User: The target is a SAP domain-containing protein: MPLYSKKEILNLKLNSIKSKELRVLAKNLGISPKGSAAEIIKRILEMKPQSPENIVDAYIKSIFLQSIQERKELISDDDLKNELSKVKSFSWGTKQGELDQKIQKDFVRIYCHYDDLVSHVEATLFKDVTNYVICSWYNYWTTVYIEEHIGMHPKVIPTIKNIKGIDIFFDGQPFDLKISYVPRNYNIDEAVKNPLNLAVWMYENQGAERFGADNRLFFILLDKDNTNKSWELKRDFDLIFSKIDSFFSKEKVSDSGEIVFSYKGKSYTAITKVLLITK

The starting minibinder is: GMTRADAKVIIALARIAFARGSDGELMNAREVIALLESALRNNPDLSPRARRMIRDLIRELRKLAAEEDDPNDTIDDAQKIIRRHIFQFLRQ

Co-folded model of the target and the binder:
Amino acid sequence: MPLYSKKEILNLKLNSIKSKELRVLAKNLGISPKGSAAEIIKRILEMKPQSPENIVDAYIKSIFLQSIQERKELISDDDLKNELSKVKSFSWGTKQGELDQKIQKDFVRIYCHYDDLVSHVEATLFKDVTNYVICSWYNYWTTVYIEEHIGMHPKVIPTIKNIKGIDIFFDGQPFDLKISYVPRNYNIDEAVKNPLNLAVWMYENQGAERFGADNRLFFILLDKDNTNKSWELKRDFDLIFSKIDSFFSKEKVSDSGEIVFSYKGKSYTAITKVLLITK
Amino acid sequence: GMTRADAKVIIALARIAFARGSDGELMNAREVIALLESALRNNPDLSPRARRMIRDLIRELRKLAAEEDDPNDTIDDAQKIIRRHIFQFLRQ
Repeated sequence: MPLYSKKEILNLKLNSIKSKELRVLAKNLGISPKGSAAEIIKRILEMKPQSPENIVDAYIKSIFLQSIQERKELISDDDLKNELSKVKSFSWGTKQGELDQKIQKDFVRIYCHYDDLVSHVEATLFKDVTNYVICSWYNYWTTVYIEEHIGMHPKVIPTIKNIKGIDIFFDGQPFDLKISYVPRNYNIDEAVKNPLNLAVWMYENQGAERFGADNRLFFILLDKDNTNKSWELKRDFDLIFSKIDSFFSKEKVSDSGEIVFSYKGKSYTAITKVLLITK
Repeated sequence: GMTRADAKVIIALARIAFARGSDGELMNAREVIALLESALRNNPDLSPRARRMIRDLIRELRKLAAEEDDPNDTIDDAQKIIRRHIFQFLRQ
């Protein structure tokens, strides 16, 4: 269902709070903190007559801001940006299966002397795995920093612990966030001309089953002059934050944002918004 | 260097440790322990260094799992622990 009810939204927000923090919230609301998280959530959902939604939102925001402060104590904004700037190449497509095929192609078939083969495989494999970890690290920290900015926005309530299919609540409604690029096998001109068509394509072709009816915000990064350098845009935080702030200021969530897509012969609807961030 | 089994484990751990939201399979501390115990049983060509890393990971993850009532509250802290061990292993 594309739009969620007030009660469904409150339930989802409460499920994004860890058990220890949920017990503190219960005490603050005058509710027994005893029992399972599910029992506490049920008591909060049944509260009368005041709606706890504003208190829950403020509490989630306070936990989120505290986590940002803890990150800043670990590594400052400027130091994080500096460390991310050190990445000079982004080798993608190196996966476990591709690594196995690379070993067969580059080493087993070329090197016929056992000691030479073993030496080259171990050295090259270490380098490739290290590069894979560096790329994973880059994607992780660029996403963390962007989502810190998003979660601080007045129209956004972030999730605290990860729950499937929901990263934020925007304009009151739950959304998954996808910070991504134009896929290699998708026409760039079409992505620029019809970004919603790209979103439909991504639902239908990249969703390994994530799926179905999840409402989604797509922030798509594209270097139009050199698409292979689009990964560098993910650390251009001034550009990204400017575009995201403008987007959140103007966009509203309604059923008019519904798209239809097909998966395995079934039709689905979701509310989708696409922001193309290009230079 | 590393063996093929070492590489397979590190890549699997990196996928877990850097997973976010809907993009990856989120695993709690107990699930990671089970995966690591299976890796020790099923991969006789793990290097001694990789075996030591895995045993140290299991020990820390068990401590984490014992501290939390809800297993899924351990996901974030498990990821932090895994990342530290990956980076230690990749230092030469």

Reply: All the structures and binding effects discussed here come from computational prediction, not from laboratory measurement.

User: What do Arg20Leu and Asp23Glu do to the binder?

Reply: They are predicted to diminish binding sharply. In the starting design, loop residue Arg20 lies against the target's Tyr140, Thr143 and Val144 and forms a salt bridge with its Glu147, while binder Asp23 pairs with target Lys178. Leucine removes one charge and glutamate extends the other, but the variant cannot be placed reliably on the target, so the cause is unclear.

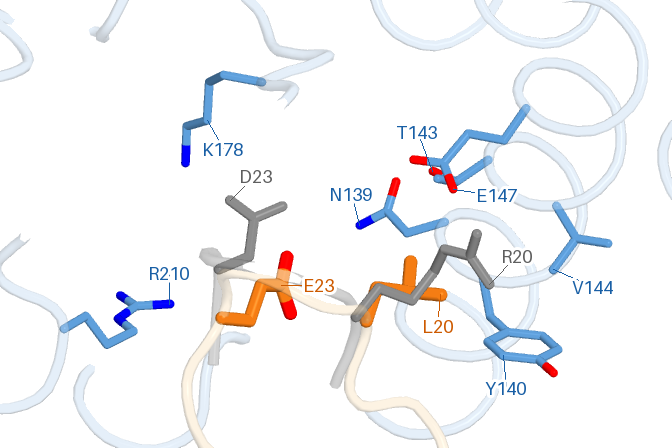
Arg20Leu and Asp23Glu near target Tyr140, Glu147 and Lys178, with old side chains gray, new ones orange and target residues blue. Dashes in these pictures mark polar contacts in a single prediction; the discussion ignores those that don't recur across predictions.

User: What about Gly21Lys with Phe87Leu?

Reply: This variant underperforms badly in silico. The new loop lysine hydrogen-bonds to target Thr159, but in helix 4, Leu87 loses the phenylalanine's hold on target Val133 and Trp137. Binder Arg20 and Ser22 also lose contacts. A smaller side chain at 87 or a less flexible loop could be responsible.

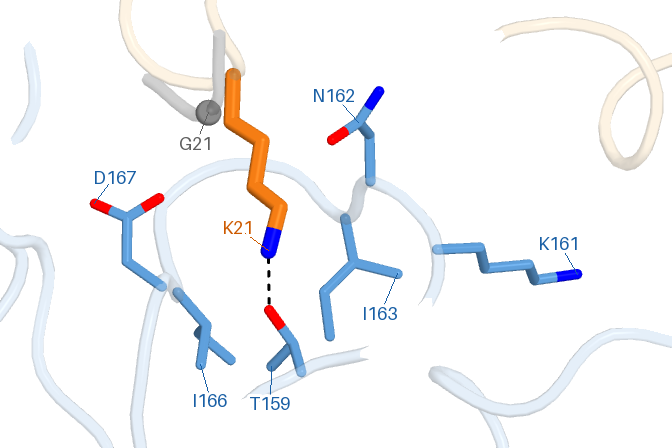
Gly21Lys beside target Thr159, Asn162 and Asp167.

User: How do Arg4Tyr and Asp73Glu fare?

Reply: Predicted binding is essentially unchanged, so the starting design stays. In helix 1, Tyr4 keeps the contact with target Ile103 and adds a hydrogen bond to target Asp100. In helix 4, Glu73 still hydrogen-bonds to target Ser19 but loses the salt bridge to target Lys161. Binder Glu68 loses its salt bridge too, so gains and losses may cancel.

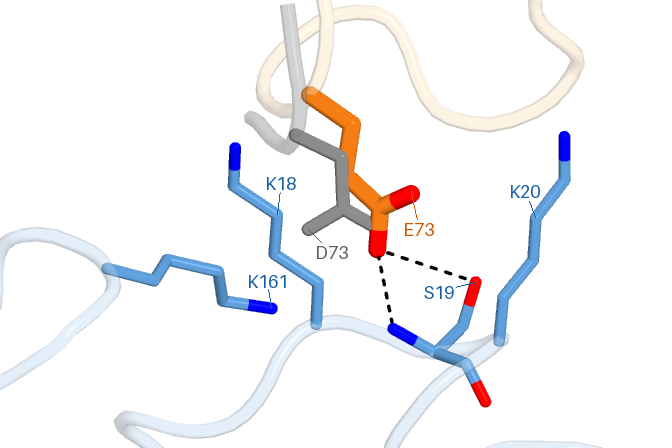
Asp73Glu with target Lys18, Ser19 and Lys161.

User: And Met2His together with Glu68Tyr?

Reply: The predicted effect is strongly negative. Met2, near the binder's N-terminus, covers target Leu125, Phe126 and Val129, whereas the more polar histidine reaches only Phe126. Tyr68 gives up a loop salt bridge to target Lys20, and the whole binder shifts. Either loss could matter.

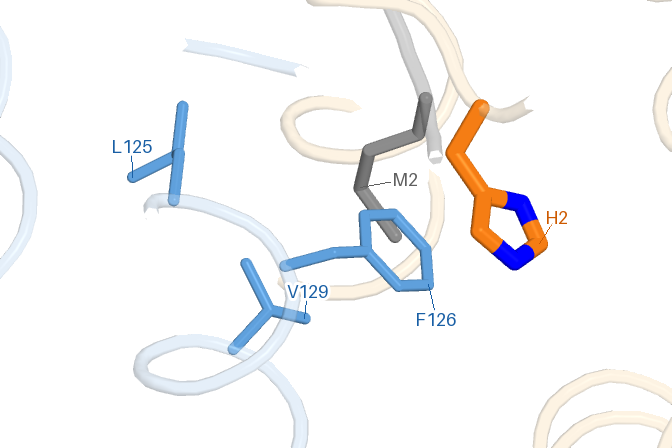
Met2His next to target Leu125, Phe126 and Val129.

User: What happens with Arg20Asn and Ile86Val?

Reply: The variant is a far poorer predicted binder, with no dependable bound arrangement. Asparagine has neither arginine's reach nor its charge for the target surface around Tyr140 and Glu147. Valine shortens a helix 4 side chain that rested on target Val133. Both are plausible costs, but they cannot be separated.

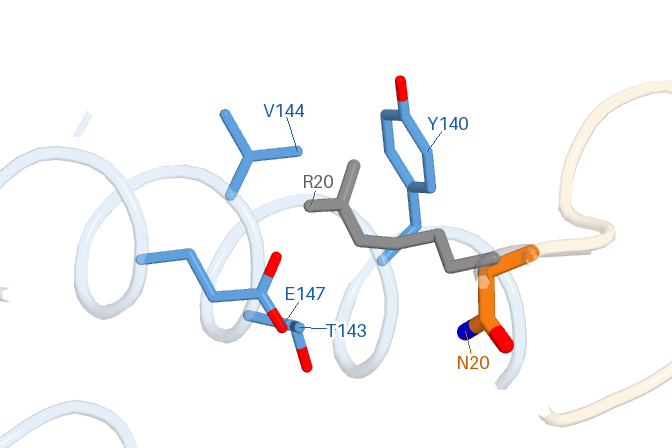
Arg20Asn near target Tyr140, Thr143, Val144 and Glu147.

User: What comes of Met2Phe and Asn43Ser?

Reply: This pair is predicted to boost binding and becomes the best design so far. Phe2 meets the same target residues as methionine, Leu125, Phe126 and Val129, while loop position 43 has no lasting target contact before or after. A broad, rigid ring may fit that hydrophobic patch better, though the contacts alone do not explain the gain and Ser43 could contribute.

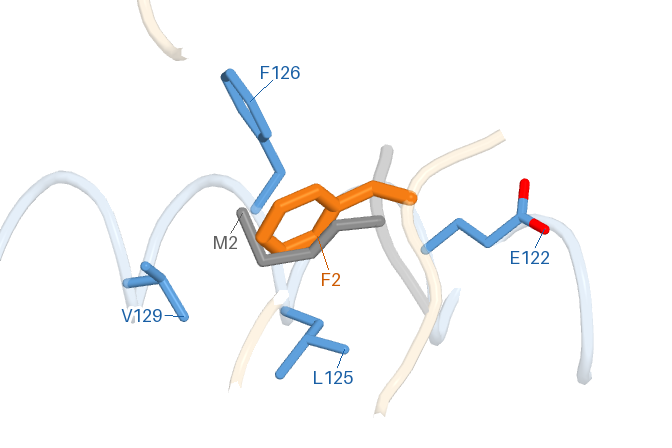
Met2Phe with target Leu125, Phe126 and Val129.

User: Building on that, what do Lys8Leu and Phe18Ile do?

Reply: They underperform by a wide margin in silico, leaving the binder's placement uncertain. Both sit in helix 1. Lys8 only grazes target Gln96 and Asp100, but Phe18 lies against target Ser136, Trp137 and Tyr140. Losing a ring among those aromatic neighbors seems the likelier cause.

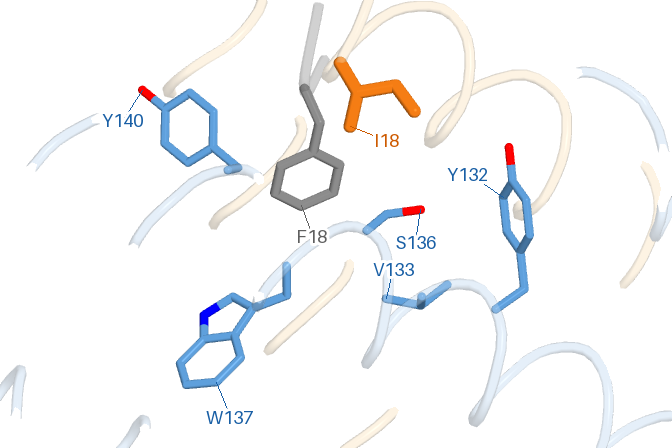
Phe18Ile beside target Ser136, Trp137 and Tyr140.

User: How about Phe2Ala with Ala7Gly?

Reply: Their predicted effect is heavily negative. Ala2 retains target Phe126 but lets go of Leu125 and Val129. Gly7 loses alanine's contact with the same Leu125 and may also loosen helix 1. Together they probably leave too little nonpolar surface against this patch.

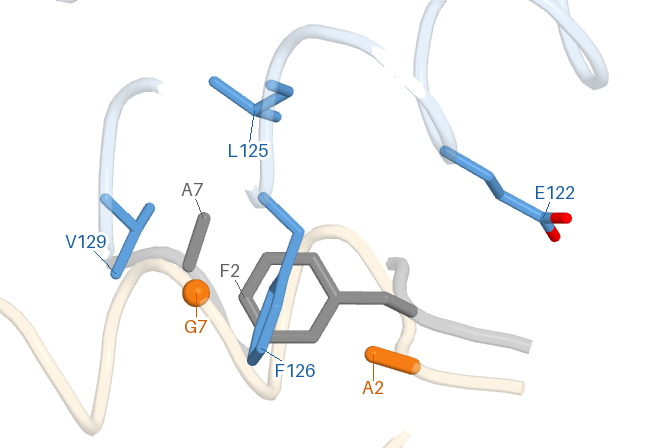
Phe2Ala and Ala7Gly near target Leu125, Phe126 and Val129.

User: What is the result of Arg4Leu plus Arg20Leu?

Reply: The variant outperforms the best design so far in silico and replaces it. Arg4 was only brushing target Leu125, while Leu4 lightly touches a hydrophobic cluster of target Ile103, Val108, Val121 and Leu125. Leu20 stays on target Tyr140 and Thr143, giving up Val144 and the Glu147 salt bridge. Nonpolar side chains may suit these surfaces, although neither change can take sole credit.

Arg20Leu is evidently tolerable here. That casts suspicion on Asp23Glu in the first variant, though the rest of the binder also differs.

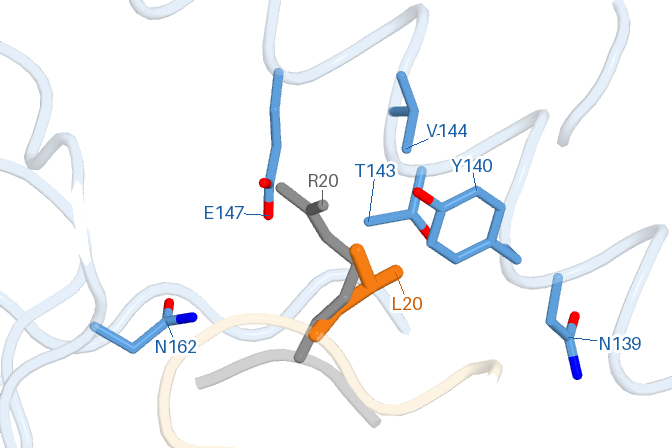
Arg20Leu with target Tyr140, Thr143, Val144 and Glu147.

User: And Phe2Leu with Ala14Val?

Reply: That makes a much poorer predicted binder. Leu2 is hydrophobic, yet it holds only target Phe126, which suggests that shape and reach matter too. In helix 1, Val14 still meets target Tyr132 as alanine did, but its branching could crowd the contact or strain the helix.

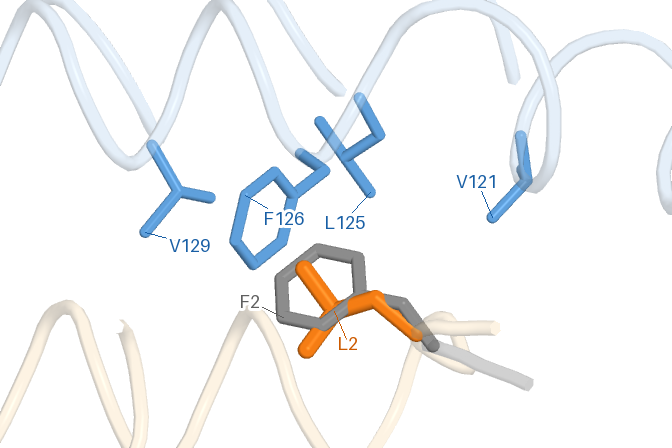
Phe2Leu beside target Leu125, Phe126 and Val129.

User: What do Leu4Ile and Ala17Gly bring?

Reply: They give a better predicted binder, now the best design so far. Where leucine only skimmed the target, Ile4 settles onto its Ile103 and Val121. Helix 1 position 17 makes no sustained contact either way. Elsewhere, the binder's Gly1 backbone hydrogen-bonds to target Glu122, Phe2 gains target Val121, and Phe18 gains target Val133. Helix 1 seems to seat more snugly, which either change could encourage.

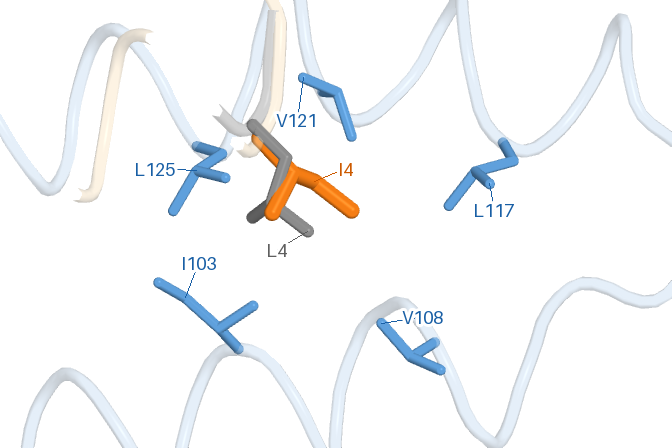
Leu4Ile among target Ile103, Val108, Val121 and Leu125.

User: How do Ile11Val and Glu25Tyr compare with that?

Reply: They perform about equally in silico and are not carried forward. In helix 1, the smaller Val11 keeps isoleucine's contacts with target Leu99, Val129 and Tyr132, so either branched hydrophobe appears to fit. Loop position 25 stays essentially free of the target. Binder Ser22 slips off target Lys164 and Gly165 without an evident net cost.

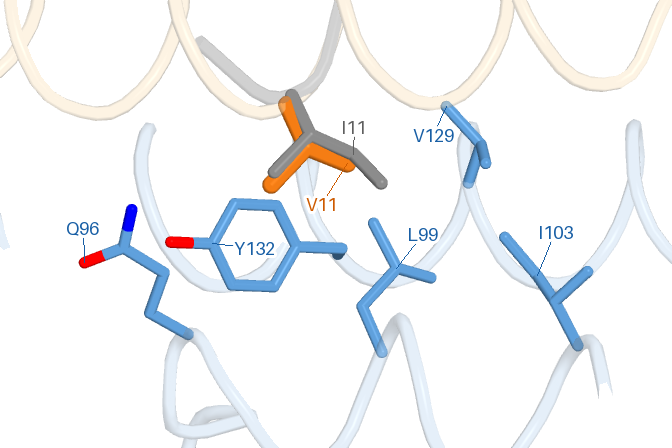
Ile11Val with target Leu99, Val129 and Tyr132.

User: What about Arg15Lys and Arg83Met?

Reply: The predicted effect is neutral, and the best design so far stands. In helix 1, Lys15 rests on target Gln96 as arginine did. In helix 4, Met83 loses a hydrogen bond to target Tyr140 but still lies against it, suggesting that a long side chain's contact matters more there than the bond.

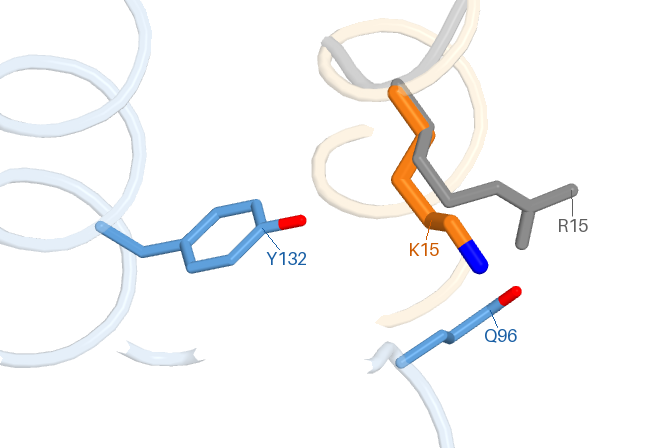
Arg15Lys near target Gln96 and Tyr132.

User: What happens with Phe2Lys and Phe18Leu?

Reply: They are predicted to diminish binding greatly. Lys2 brings a charge to the hydrophobic patch and keeps only target Phe126, and the binder's Gly1 hydrogen bond disappears. Leu18 holds target Ser136, Trp137 and Tyr140 but loses Val133. Both replacements cover less of the target than the rings did, which probably explains the drop.

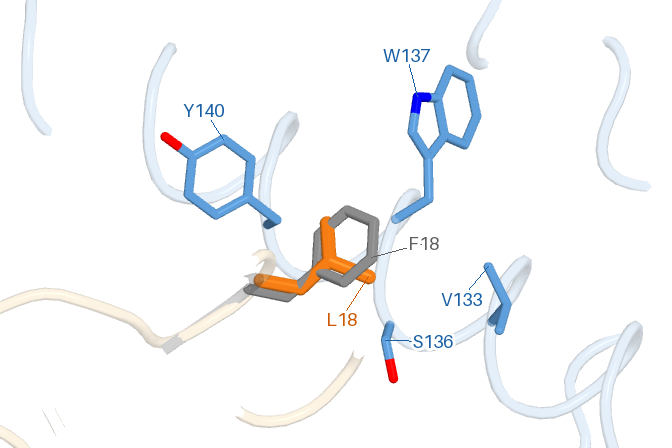
Phe18Leu beside target Val133, Ser136, Trp137 and Tyr140.

User: And Asp23Ala combined with Leu90Lys?

Reply: In silico, this variant underperforms severely. Ala23 cannot form the salt bridge to target Lys178. In helix 4, Lys90 abandons leucine's target partners, Phe126 and Val133, for Thr130. Binder Phe18 and Phe87 also come off that valine, so the loss may reflect wider hydrophobic loosening as well as the missing charge pair.

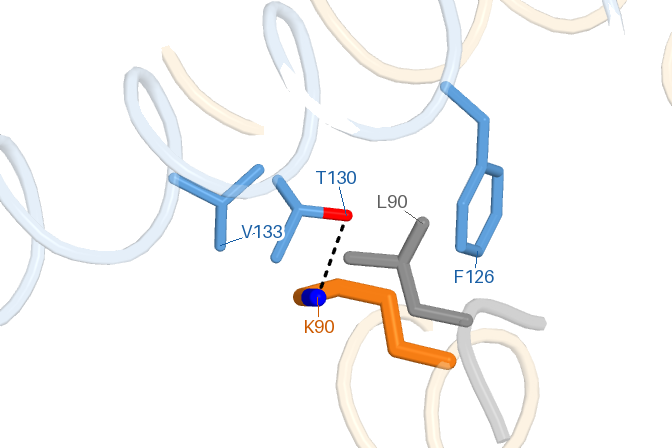
Leu90Lys with target Phe126, Thr130 and Val133.

User: How does the binder respond to Thr3Asp and Ile10Lys?

Reply: The predicted effect is large and negative, and no trustworthy complex emerges. Thr3, just before helix 1, hardly reaches target Val121, while Ile10, within the helix, sits on target Val129. Both changes put charges near nonpolar surface, and burying the lysine may be especially costly.

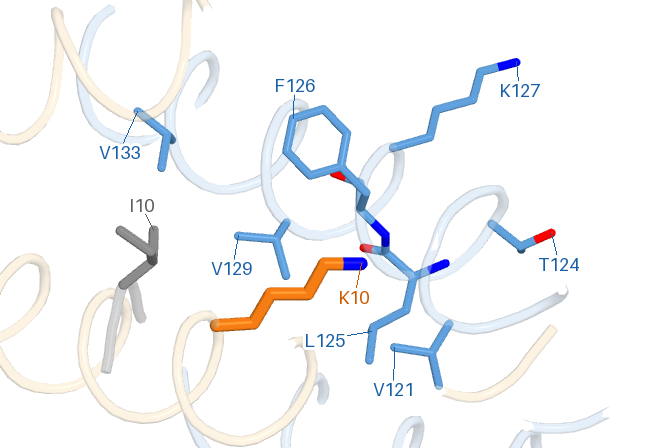
Ile10Lys, overlaid on the earlier design's pose, near target Leu125, Phe126 and Val129.

User: What do Glu68Lys and Arg83Leu do?

Reply: They make a poorer predicted binder and are not kept. Reversing the charge at 68 removes the salt bridge to target Lys20. Leu83 loses target Tyr140 altogether, perhaps lacking the reach of arginine or methionine. New hydrogen bonds from binder residues 21 and 22 apparently do not compensate.

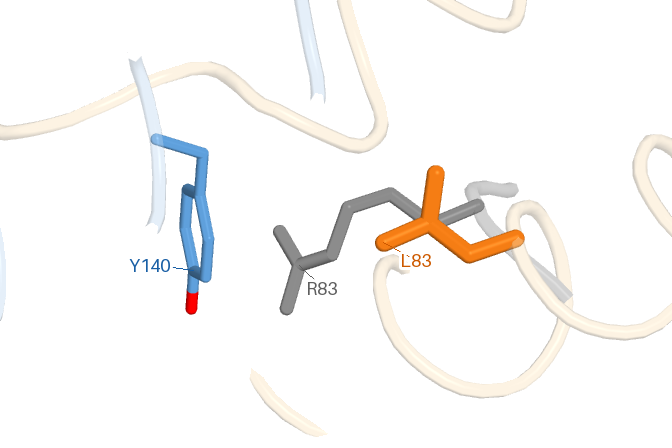
Arg83Leu beside target Tyr140.

User: Which design comes out best overall?

Reply: The one carrying Met2Phe, Arg4Ile, Ala17Gly, Arg20Leu and Asn43Ser. It is a far better predicted binder than the starting design, with a confidently modelled interface.

Its sequence is: GFTIADAKVIIALARIGFALGSDGELMNAREVIALLESALRNSPDLSPRARRMIRDLIRELRKLAAEEDDPNDTIDDAQKIIRRHIFQFLRQ

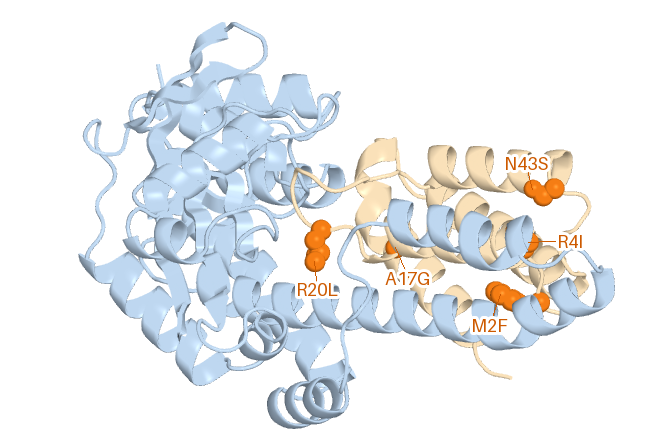
The final complex, with the target pale blue, the binder pale orange and side chains that differ from the start as orange spheres.

User: So what does this target want from a binder?

Reply: The predictions favor close hydrophobic coverage of its helical surface, though every change came paired with another, so individual preferences are inferences.

They favor phenylalanine at binder position 2, over target Val121, Leu125, Phe126 and Val129, and isoleucine at 4, against target Ile103 and Val121. Along helix 1, they support small alanines at 7 and 14, isoleucine at 10, isoleucine or valine at 11, and phenylalanine at 18 beside target Trp137 and Tyr140. In helix 4, Ile86, Phe87 and Leu90 cover target Val133. Target Tyr140 also accepts leucine at binder position 20 and a long side chain, arginine or methionine, at 83.

Around this core, the predictions favor keeping acidic groups opposite the target's lysines: binder Asp23 with Lys178, Glu68 with Lys20, Asp70 and Asp73 with Lys161, and Asp76 with Lys18. The support is uneven, since one variant loses the bridges at 68 and 73 with no net predicted cost, and positions 70 and 76 are never varied.

They argue against replacing the phenylalanines at 2, 18 and 87 with smaller side chains, putting lysine at hydrophobic positions 2, 10 or 90, and altering Asp23.